# Editing a minibinder against the arginine repressor

The target is the arginine repressor from Actinomycetota.

Target sequence: MTAPRTRAARLHAITQVLNAQPVRSQAELAHLLSAQGIAVTQATLSRDLVEIGAVRSRAADGSLVYRVNTAPSASTLPTSAQRLERAVSELVLDVQASGNIVVVHTPPGGAQFLASAIDGGEVPGVMGTVAGDDTVLLVSQSPDGGGAVVEYLVSLTTSKGSNL

Starting binder sequence: HHHHYSAAELRRLARRGLEDADTPEGIAFYLFYRFVEHVQRIRREHGAAAARRKGRRRLRAYRRWARKLRGDRRRAVRRMIRDARRILAA

A model of the two together, with the target as the first chain:
């Protein structure tokens, strides 16, 4: 039995295969891994692909192939900054500060998406976020820094025609 | 008539919305599949009547939001509302 003993070793092998050749299906991937002595169920592969951030994208011949999400060209995928700008302009219904706390309201179900975009966008002065279903709390590093955070978030919407 | 999405289907469709986050359609797709996940969970935990009540409450919030939007953003959200209404009717 030569299957990898750890999840980390398995994920590494999957990444190597996807970087080395076009793979069009999970069945094809399982076959390639089996040829390397790695036996894995399709259910495990599906979870592994989600874990490493693998996506299907169009190849030159029009077919969909698996790729590990790495720094693609700026013209094909939005940057962290662009995702933050879009999320704020689309999802923020209102924003308020109290001391170092900022409260942001979203449509139902939007809070997790917005919080993820804020975390990835490296908003200046924010220590972190907590998201419910329709509310995001942001914590400023400065005791009175909530206002500056609000101003920064609002500035993202003025260049996009947001109704904030 | 039941319409059910598996957890894996919901995660895949939500991730597609994240990948298209630079468009109103992508964000609306994300919210649609969060809506379906929410309604299905409530149906399992509290029954069909509770799921319909909670789903209608979300639709009212989405309609209020859509009235404040313009252009492609409004169209994407209105389409999402229409699709969500079909889920509650099924």
């Amino acid at each position: 039995m030569t299957a990898p003993r750890t999840r980390a070793a398995r994920l590494h092998a999957i990444t190597q295969v996807l970087n080395a050749q076009p793979v069009r299906s999970q069945a094809e991937l399982a076959h390639l891994l089996s040829a390397q002595g790695i036996a894995v169920t399709q259910a495990t592969l599906s979870r592994d692909l989600v874990e490493i951030g693998a996506v299907r994208s169009r190849a030159a011949d029009g077919s969909l192939v698996y790729r590990v999400n790495t720094a693609p060209s700026a013209s094909t995928l939005p940057t962290s900054a662009q995702r933050l700008e879009r999320a704020v302009s689309e999802l923020v219904l209102d924003v308020q500060a109290s001391g170092n706390i900022v409260v942001v309201h979203t449509p139902p179900g939007g809070a997790q998406f917005l919080a993820s975009a804020i975390d990835g966008g490296e908003v200046p002065g924010v220590m972190g976020t907590v998201a419910g279903d329709d509310t995001v709390l942001l914590v400023s590093q400065s005791p009175d820094g909530g206002g500056a955070v609000v101003e920064y978030l609002v500035s993202l919407t003025t260049s996009k025609g947001s109704n904030l | 008539h039941h319409h059910h999405y598996s957890a894996a289907e919901l995660r895949r469709l939500a991730r597609r919305g994240l990948e298209d986050a630079d468009t109103p359609e992508g964000i609306a797709f994300y919210l649609f599949y969060r809506f379906v996940e929410h309604v299905q969970r409530i149906r399992r935990e509290h029954g069909a009547a509770a799921a319909r009540r909670k789903g209608r409450r979300r639709l009212r919030a989405y309609r209020r939001w859509a009235r404040k939007l313009r252009g492609d953003r409004r169209r994407a959200v209105r389409r999402m509302i229409r699709d969500a209404r079909r889920i509650l009717a099924a």

All structures and effects on binding described here come from computational prediction, not from experiment.

## Design 1

With the starting binder as the template, what does Asp22Arg + Arg73Ile do?

The design is predicted to bind worse. In binder helix 4, Arg73 forms a salt bridge with target Glu90 and a hydrogen bond to the backbone of target Ser89. Isoleucine still touches Glu90 but can make neither bond. Binder loop residue 22 also trades a backbone hydrogen bond to target Arg86 for contact with target Pro78. The lost polar bonds are a plausible cause.

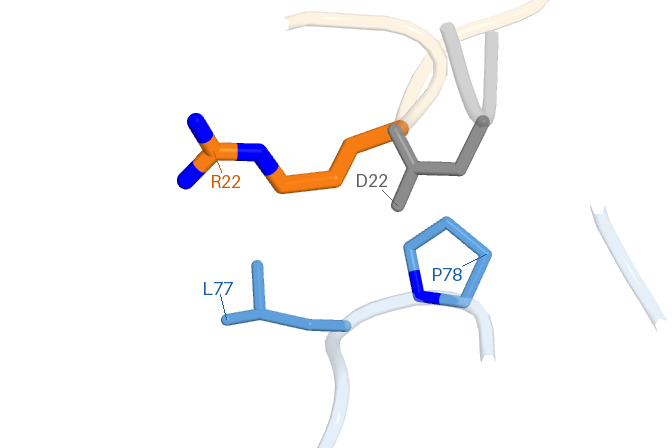
Asp22Arg near target Leu77 and Pro78, with the old side chain in gray, the new one in orange and target residues in blue. Throughout, dashed lines are the polar contacts of just the one model drawn; a bond that most other predictions lack is treated as absent in the text.

## Design 2

How does Thr23Ile + Tyr62Trp compare with the template?

It ranks far lower, and the complex cannot be modelled reliably. Binder loop residue Thr23 has no consistent target contact, whereas Tyr62 in helix 3 rests against target Pro107 and Pro108 and hydrogen-bonds to the latter's backbone. Tryptophan, bulkier and lacking the hydroxyl, is the likelier culprit.

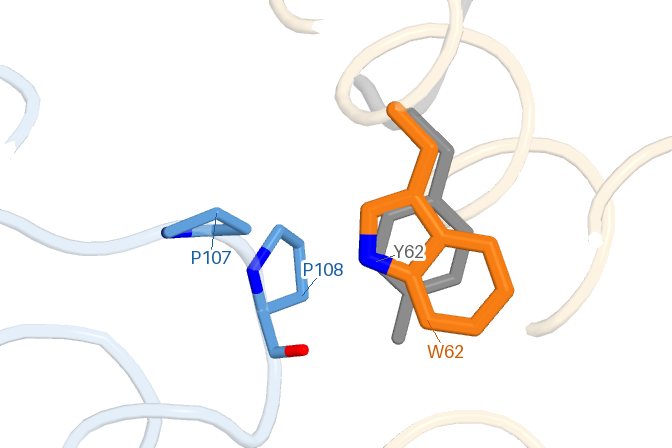
Tyr62Trp overlaid on the earlier pose, beside target Pro107 and Pro108.

## Design 3

What follows from Tyr30Leu + Arg58Ile?

Predicted affinity is much lower, with no trustworthy binding arrangement. In the template, Tyr30 of helix 2 lies against target Phe113, while Arg58 of helix 3 pairs with target Asp133 and hydrogen-bonds to the backbone of target Pro108. The edits remove an aromatic ring and a positive charge, and either loss could matter.

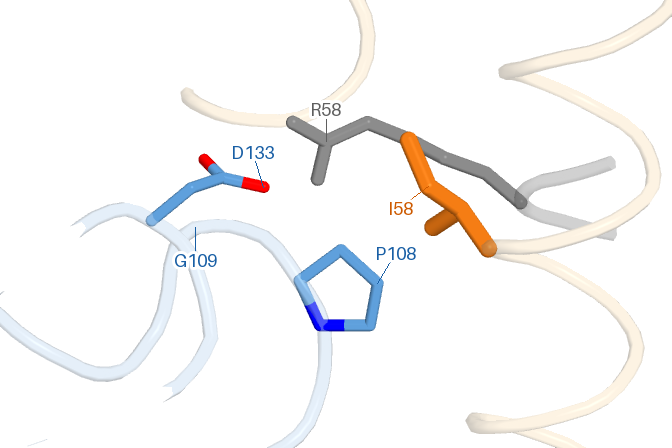
Arg58Ile with target Pro108, Gly109 and Asp133.

## Design 4

How do the same positions respond to Tyr30Ile + Arg58His?

This is also a far poorer predicted binder, and its placement is uncertain. Histidine is polar but short and mostly neutral, so it probably cannot replace arginine's salt bridge to target Asp133. The ring at binder position 30 is again missing, so the two effects cannot be separated.

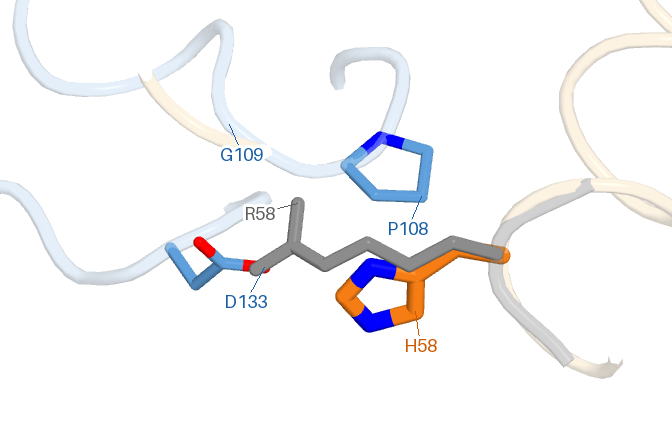
Arg58His overlaid on the earlier pose, beside target Pro108, Gly109 and Asp133.

## Design 5

Where does Leu18Met + Pro24Ser rank?

It ranks higher and becomes the template. In binder helix 2, Pro24 only grazes target Glu90, whereas serine donates a hydrogen bond to it. Methionine in helix 1 preserves leucine's contact with target Phe113. The binder also shifts, and its Arg73 gains a hydrogen bond to the Glu90 backbone. Better bonding around this glutamate may explain the gain.

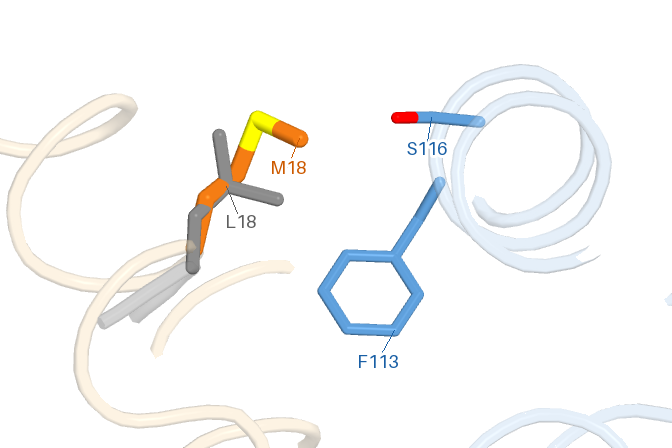
Leu18Met near target Phe113 and Ser116.

## Design 6

What is the effect of Asp20Leu + Leu69Phe?

The pair is predicted to bind better, and both edits are kept. Binder loop residue Leu69 has no lasting contact, but the larger phenylalanine reaches target Glu90. Leu20 in helix 1 brushes target Ala54. As the binder repositions, it gains contacts with target Ser46, Arg47 and Val50, which may outweigh losing the hydrogen bonds from its Arg73 to the target backbone.

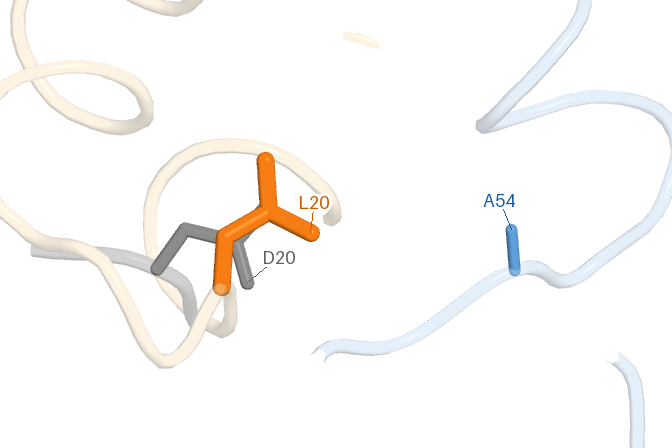
Asp20Leu beside target Ala54.

## Design 7

Does Leu31Ile + Arg86Leu change the prediction?

Predicted affinity is about the same, so the template stays. In binder helix 2, Leu31 sits against target Gly109, while isoleucine skims that residue and its surroundings. The binder's own Arg86, in helix 4, gives up only a glancing contact with target Thr41. Other gains and losses in the shifted pose appear to balance.

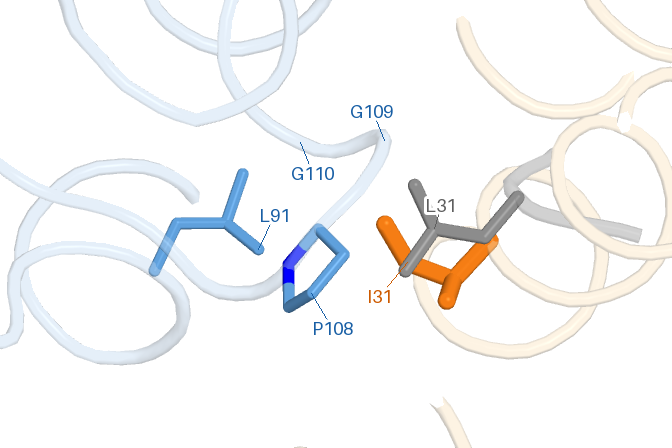
Leu31Ile among target Leu91, Pro108, Gly109 and Gly110.

## Design 8

What happens with Asp22Arg + Thr23Asp + Arg73Leu?

The result is far inferior by the score. Binder Arg22 gains hydrogen bonds to target Thr76 and Arg86, and Asp23 stays marginal, but Leu73 loses the salt bridge to target Glu90. As in design 1, that bridge may be the important loss, although both designs also carry Asp22Arg.

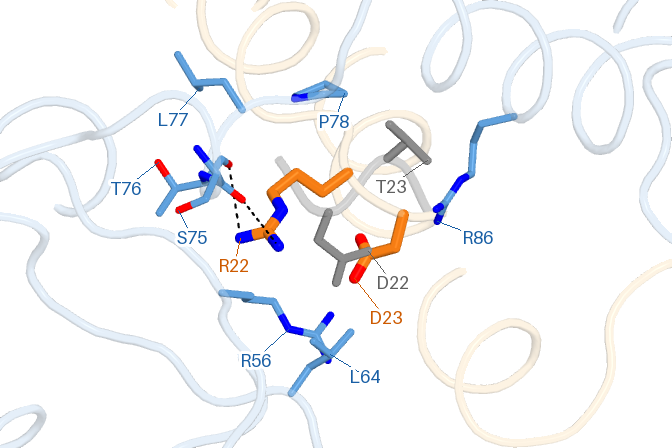
Asp22Arg + Thr23Asp with nearby target residues, including Thr76, Pro78 and Arg86.

## Design 9

How does Gly17Ala + Phe29Arg fare?

It is a better predicted binder and becomes the template. In binder helix 2, Arg29 retains phenylalanine's contact with target Val50 but not with Ser46. In helix 1, residue 17 exchanges a faint contact with target Phe113 for one with Val50, and Arg16 gains a hydrogen bond to the backbone of target Glu51. Alanine favors helices more than glycine does, so it may steady this segment.

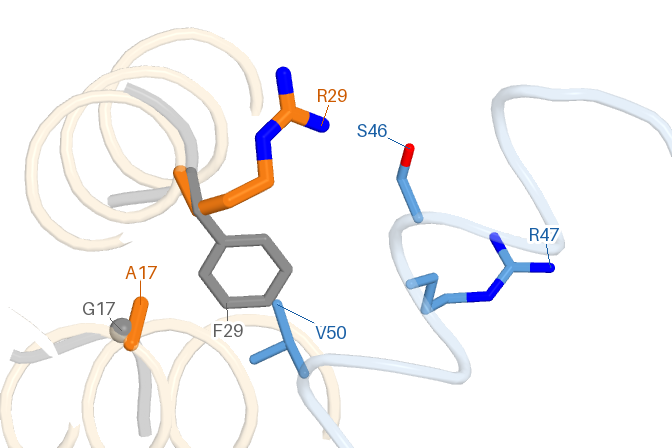
Gly17Ala + Phe29Arg near target Ser46, Arg47 and Val50.

## Design 10

What does Arg34Trp + Asp83Phe do to predicted affinity?

It is much lower. Arg34 in binder helix 2 lightly meets target Gly109, Gln112 and Asp133, and Asp83 in helix 4 just reaches target Gln42. Neither aromatic replacement finds a stable partner, and the shifted binder loses the salt bridge from its Glu9 to target Arg47. Large rings may suit these polar surroundings poorly, though such faint original contacts hardly explain so large a drop.

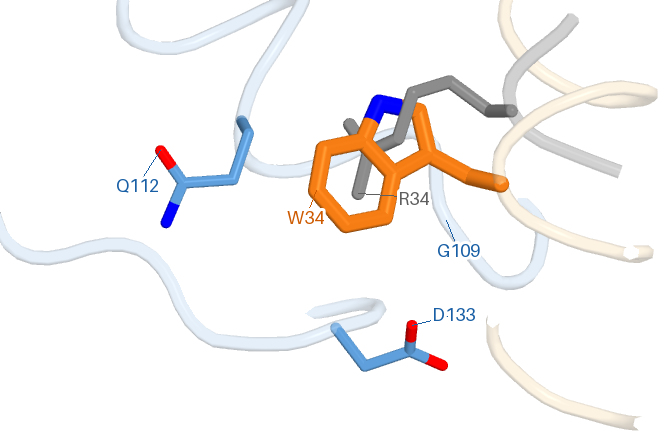
Arg34Trp with target Gly109, Gln112 and Asp133.

## Design 11

How does Tyr5Gln + Glu19Ser + Tyr62Leu compare?

It ranks lower. Binder Leu62 still touches target Pro108 but loses tyrosine's hydrogen bond there and its contact with Pro107. Binder loop residue 5 lets go of target Arg47, while residue 19 in helix 1 remains peripheral. Together with design 2, this suggests that position 62 favors tyrosine, though neither design isolates it.

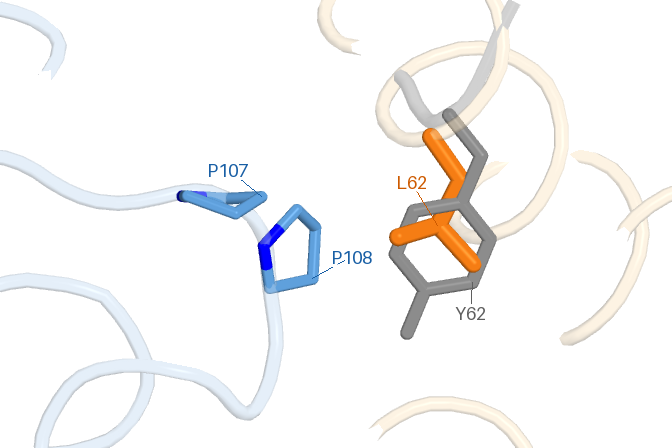
Tyr62Leu beside target Pro107 and Pro108.

## Design 12

What comes of Ala14Arg + Arg29Leu + Ile42Leu?

This design is superior by the score, and all three edits enter the template. None of the new side chains, in binder helices 1 and 2, consistently touches the target, and position 29 loses its contact with target Val50. The benefit may be indirect: in the shifted pose, binder Ser24 hydrogen-bonds to target Glu90, binder Asp22 meets target Gln82, and binder Arg34 settles against target Gly109.

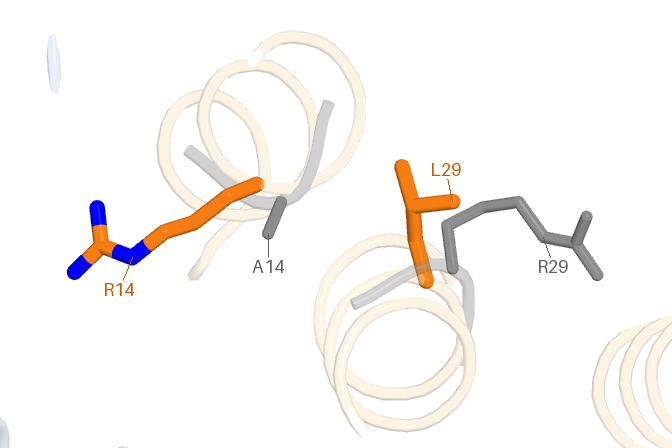
Ala14Arg + Arg29Leu, with no target residue close enough to be drawn.

## Design 13

How does the template respond to Leu20Glu + Ile27Glu?

The variant is predicted to bind far worse. Ile27 in binder helix 2 nestles among target Arg86, Glu90, Leu91 and Phe113. Glutamate puts a negative charge beside Glu90 and against hydrophobic side chains, so repulsion and the cost of burying a charge are likely causes. Binder residue 20 has no regular contact before or after.

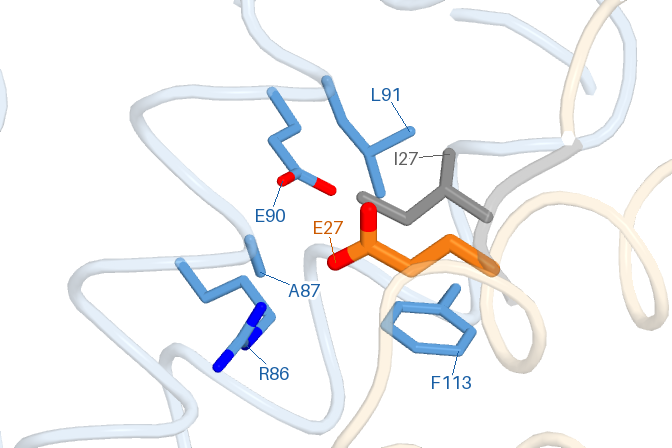
Ile27Glu among target Arg86, Glu90, Leu91 and Phe113.

## Design 14

Where does Ile27Val + Arg73Leu stand?

It ranks far lower. Of isoleucine's target partners, the smaller valine keeps only Leu91 in the shifted pose. Binder Leu73 touches target Glu90 but cannot form arginine's salt bridge. Looser packing and the lost charge pair probably both contribute.

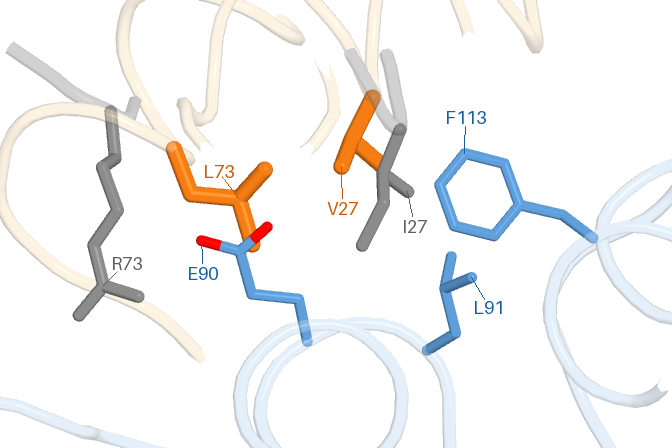
Ile27Val + Arg73Leu near target Glu90, Leu91 and Phe113.

## Design 15

What is predicted for Met18Ser + Ile27Leu?

It is a poorer predicted binder. Short, polar serine at binder position 18 loses methionine's contact with target Phe113, and binder Leu27, branched differently from isoleucine, no longer engages target Leu91. Thinner coverage of this hydrophobic patch is a reasonable explanation.

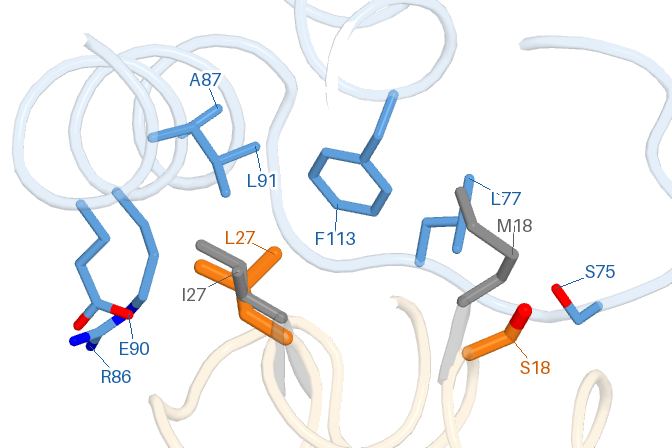
Met18Ser + Ile27Leu with target residues including Arg86, Glu90, Leu91 and Phe113.

## Design 16

How does Glu25Asp + Ile27Leu turn out?

Predicted affinity is lower. In binder helix 2, Asp25 gains a hydrogen bond to target Ser46, where glutamate had no firm partner. Leu27 keeps target Leu91 this time but loses target Arg86, and the shifted binder loop at Ala21 and Asp22 gives up contacts with target Gln82, Arg83 and Arg86. Both Leu27 designs lose contacts from this loop, hinting that isoleucine helps seat it.

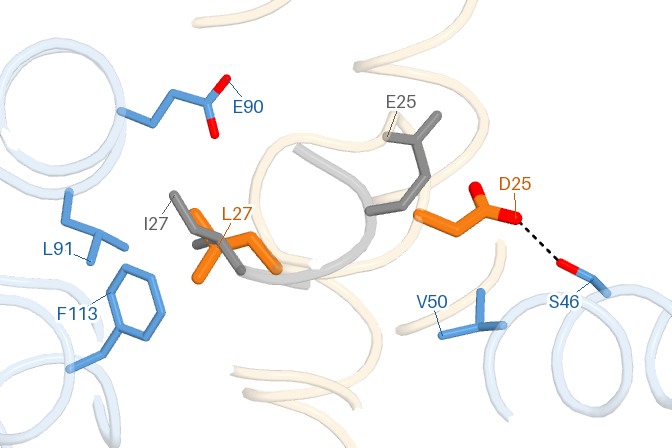
Glu25Asp + Ile27Leu near target Ser46, Val50, Glu90, Leu91 and Phe113.

## Design 17

What is the effect of Ile27Val + Tyr30Arg?

The design is far inferior by the score. Binder Val27 keeps isoleucine's partners here, and Arg30 still touches target Phe113, but binder Met18 loses contact with that ring. Replacing an aromatic neighbor of Phe113 with a charged one may be costly, although valine also appears in design 14 and could share the blame.

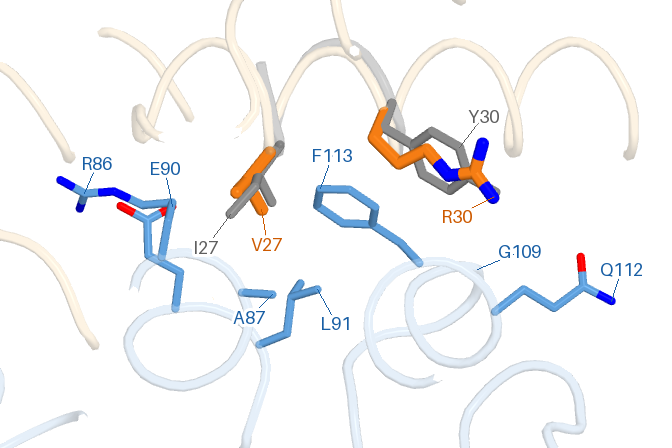
Ile27Val + Tyr30Arg with target residues including Glu90, Leu91, Gln112 and Phe113.

## The best design and what the target favors

Design 12 is the best overall and is predicted to bind far better than the start. It carries Ala14Arg + Gly17Ala + Leu18Met + Asp20Leu + Pro24Ser + Phe29Leu + Ile42Leu + Leu69Phe, and its interface is modelled with confidence.

Final binder sequence: HHHHYSAAELRRLRRRAMELADTSEGIALYLFYRFVEHVQRLRREHGAAAARRKGRRRLRAYRRWARKFRGDRRRAVRRMIRDARRILAA

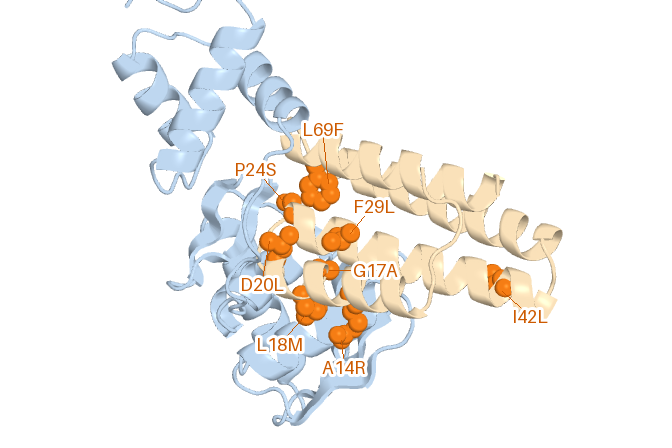
The whole final complex, with the target in pale blue, the binder in pale orange and side chains that differ from the start as orange spheres.

Because edits always come in groups, preferences at single positions are inferences. The predictions favor hydrophobic cover for target Phe113, supplied by binder Met18, Ala21, Ile27 and the aromatic Tyr30, with Ile27 also reaching target Leu91.

Around target Glu90, they favor a binder with a small hydrogen-bond donor at 24, phenylalanine at 69 and positively charged arginine at 73. Binder Trp65 and Lys68 hydrogen-bond to the target backbone in this region, and the backbone of binder Asp22 bonds to target Arg86.

At the target's Pro107 to Gly109 loop, they favor binder Tyr62, which offers both a ring and a hydrogen bond, supported by Leu31, Ala61 and Trp65. Binder Arg34 and Arg58 complement the negative charge of target Asp133.

The predictions disfavor designs that charge, shorten or reshape binder Ile27, put serine at 18, replace Tyr30 or Tyr62, or give up arginine at 34, 58 or 73. New hydrogen bonds elsewhere do not rescue such designs.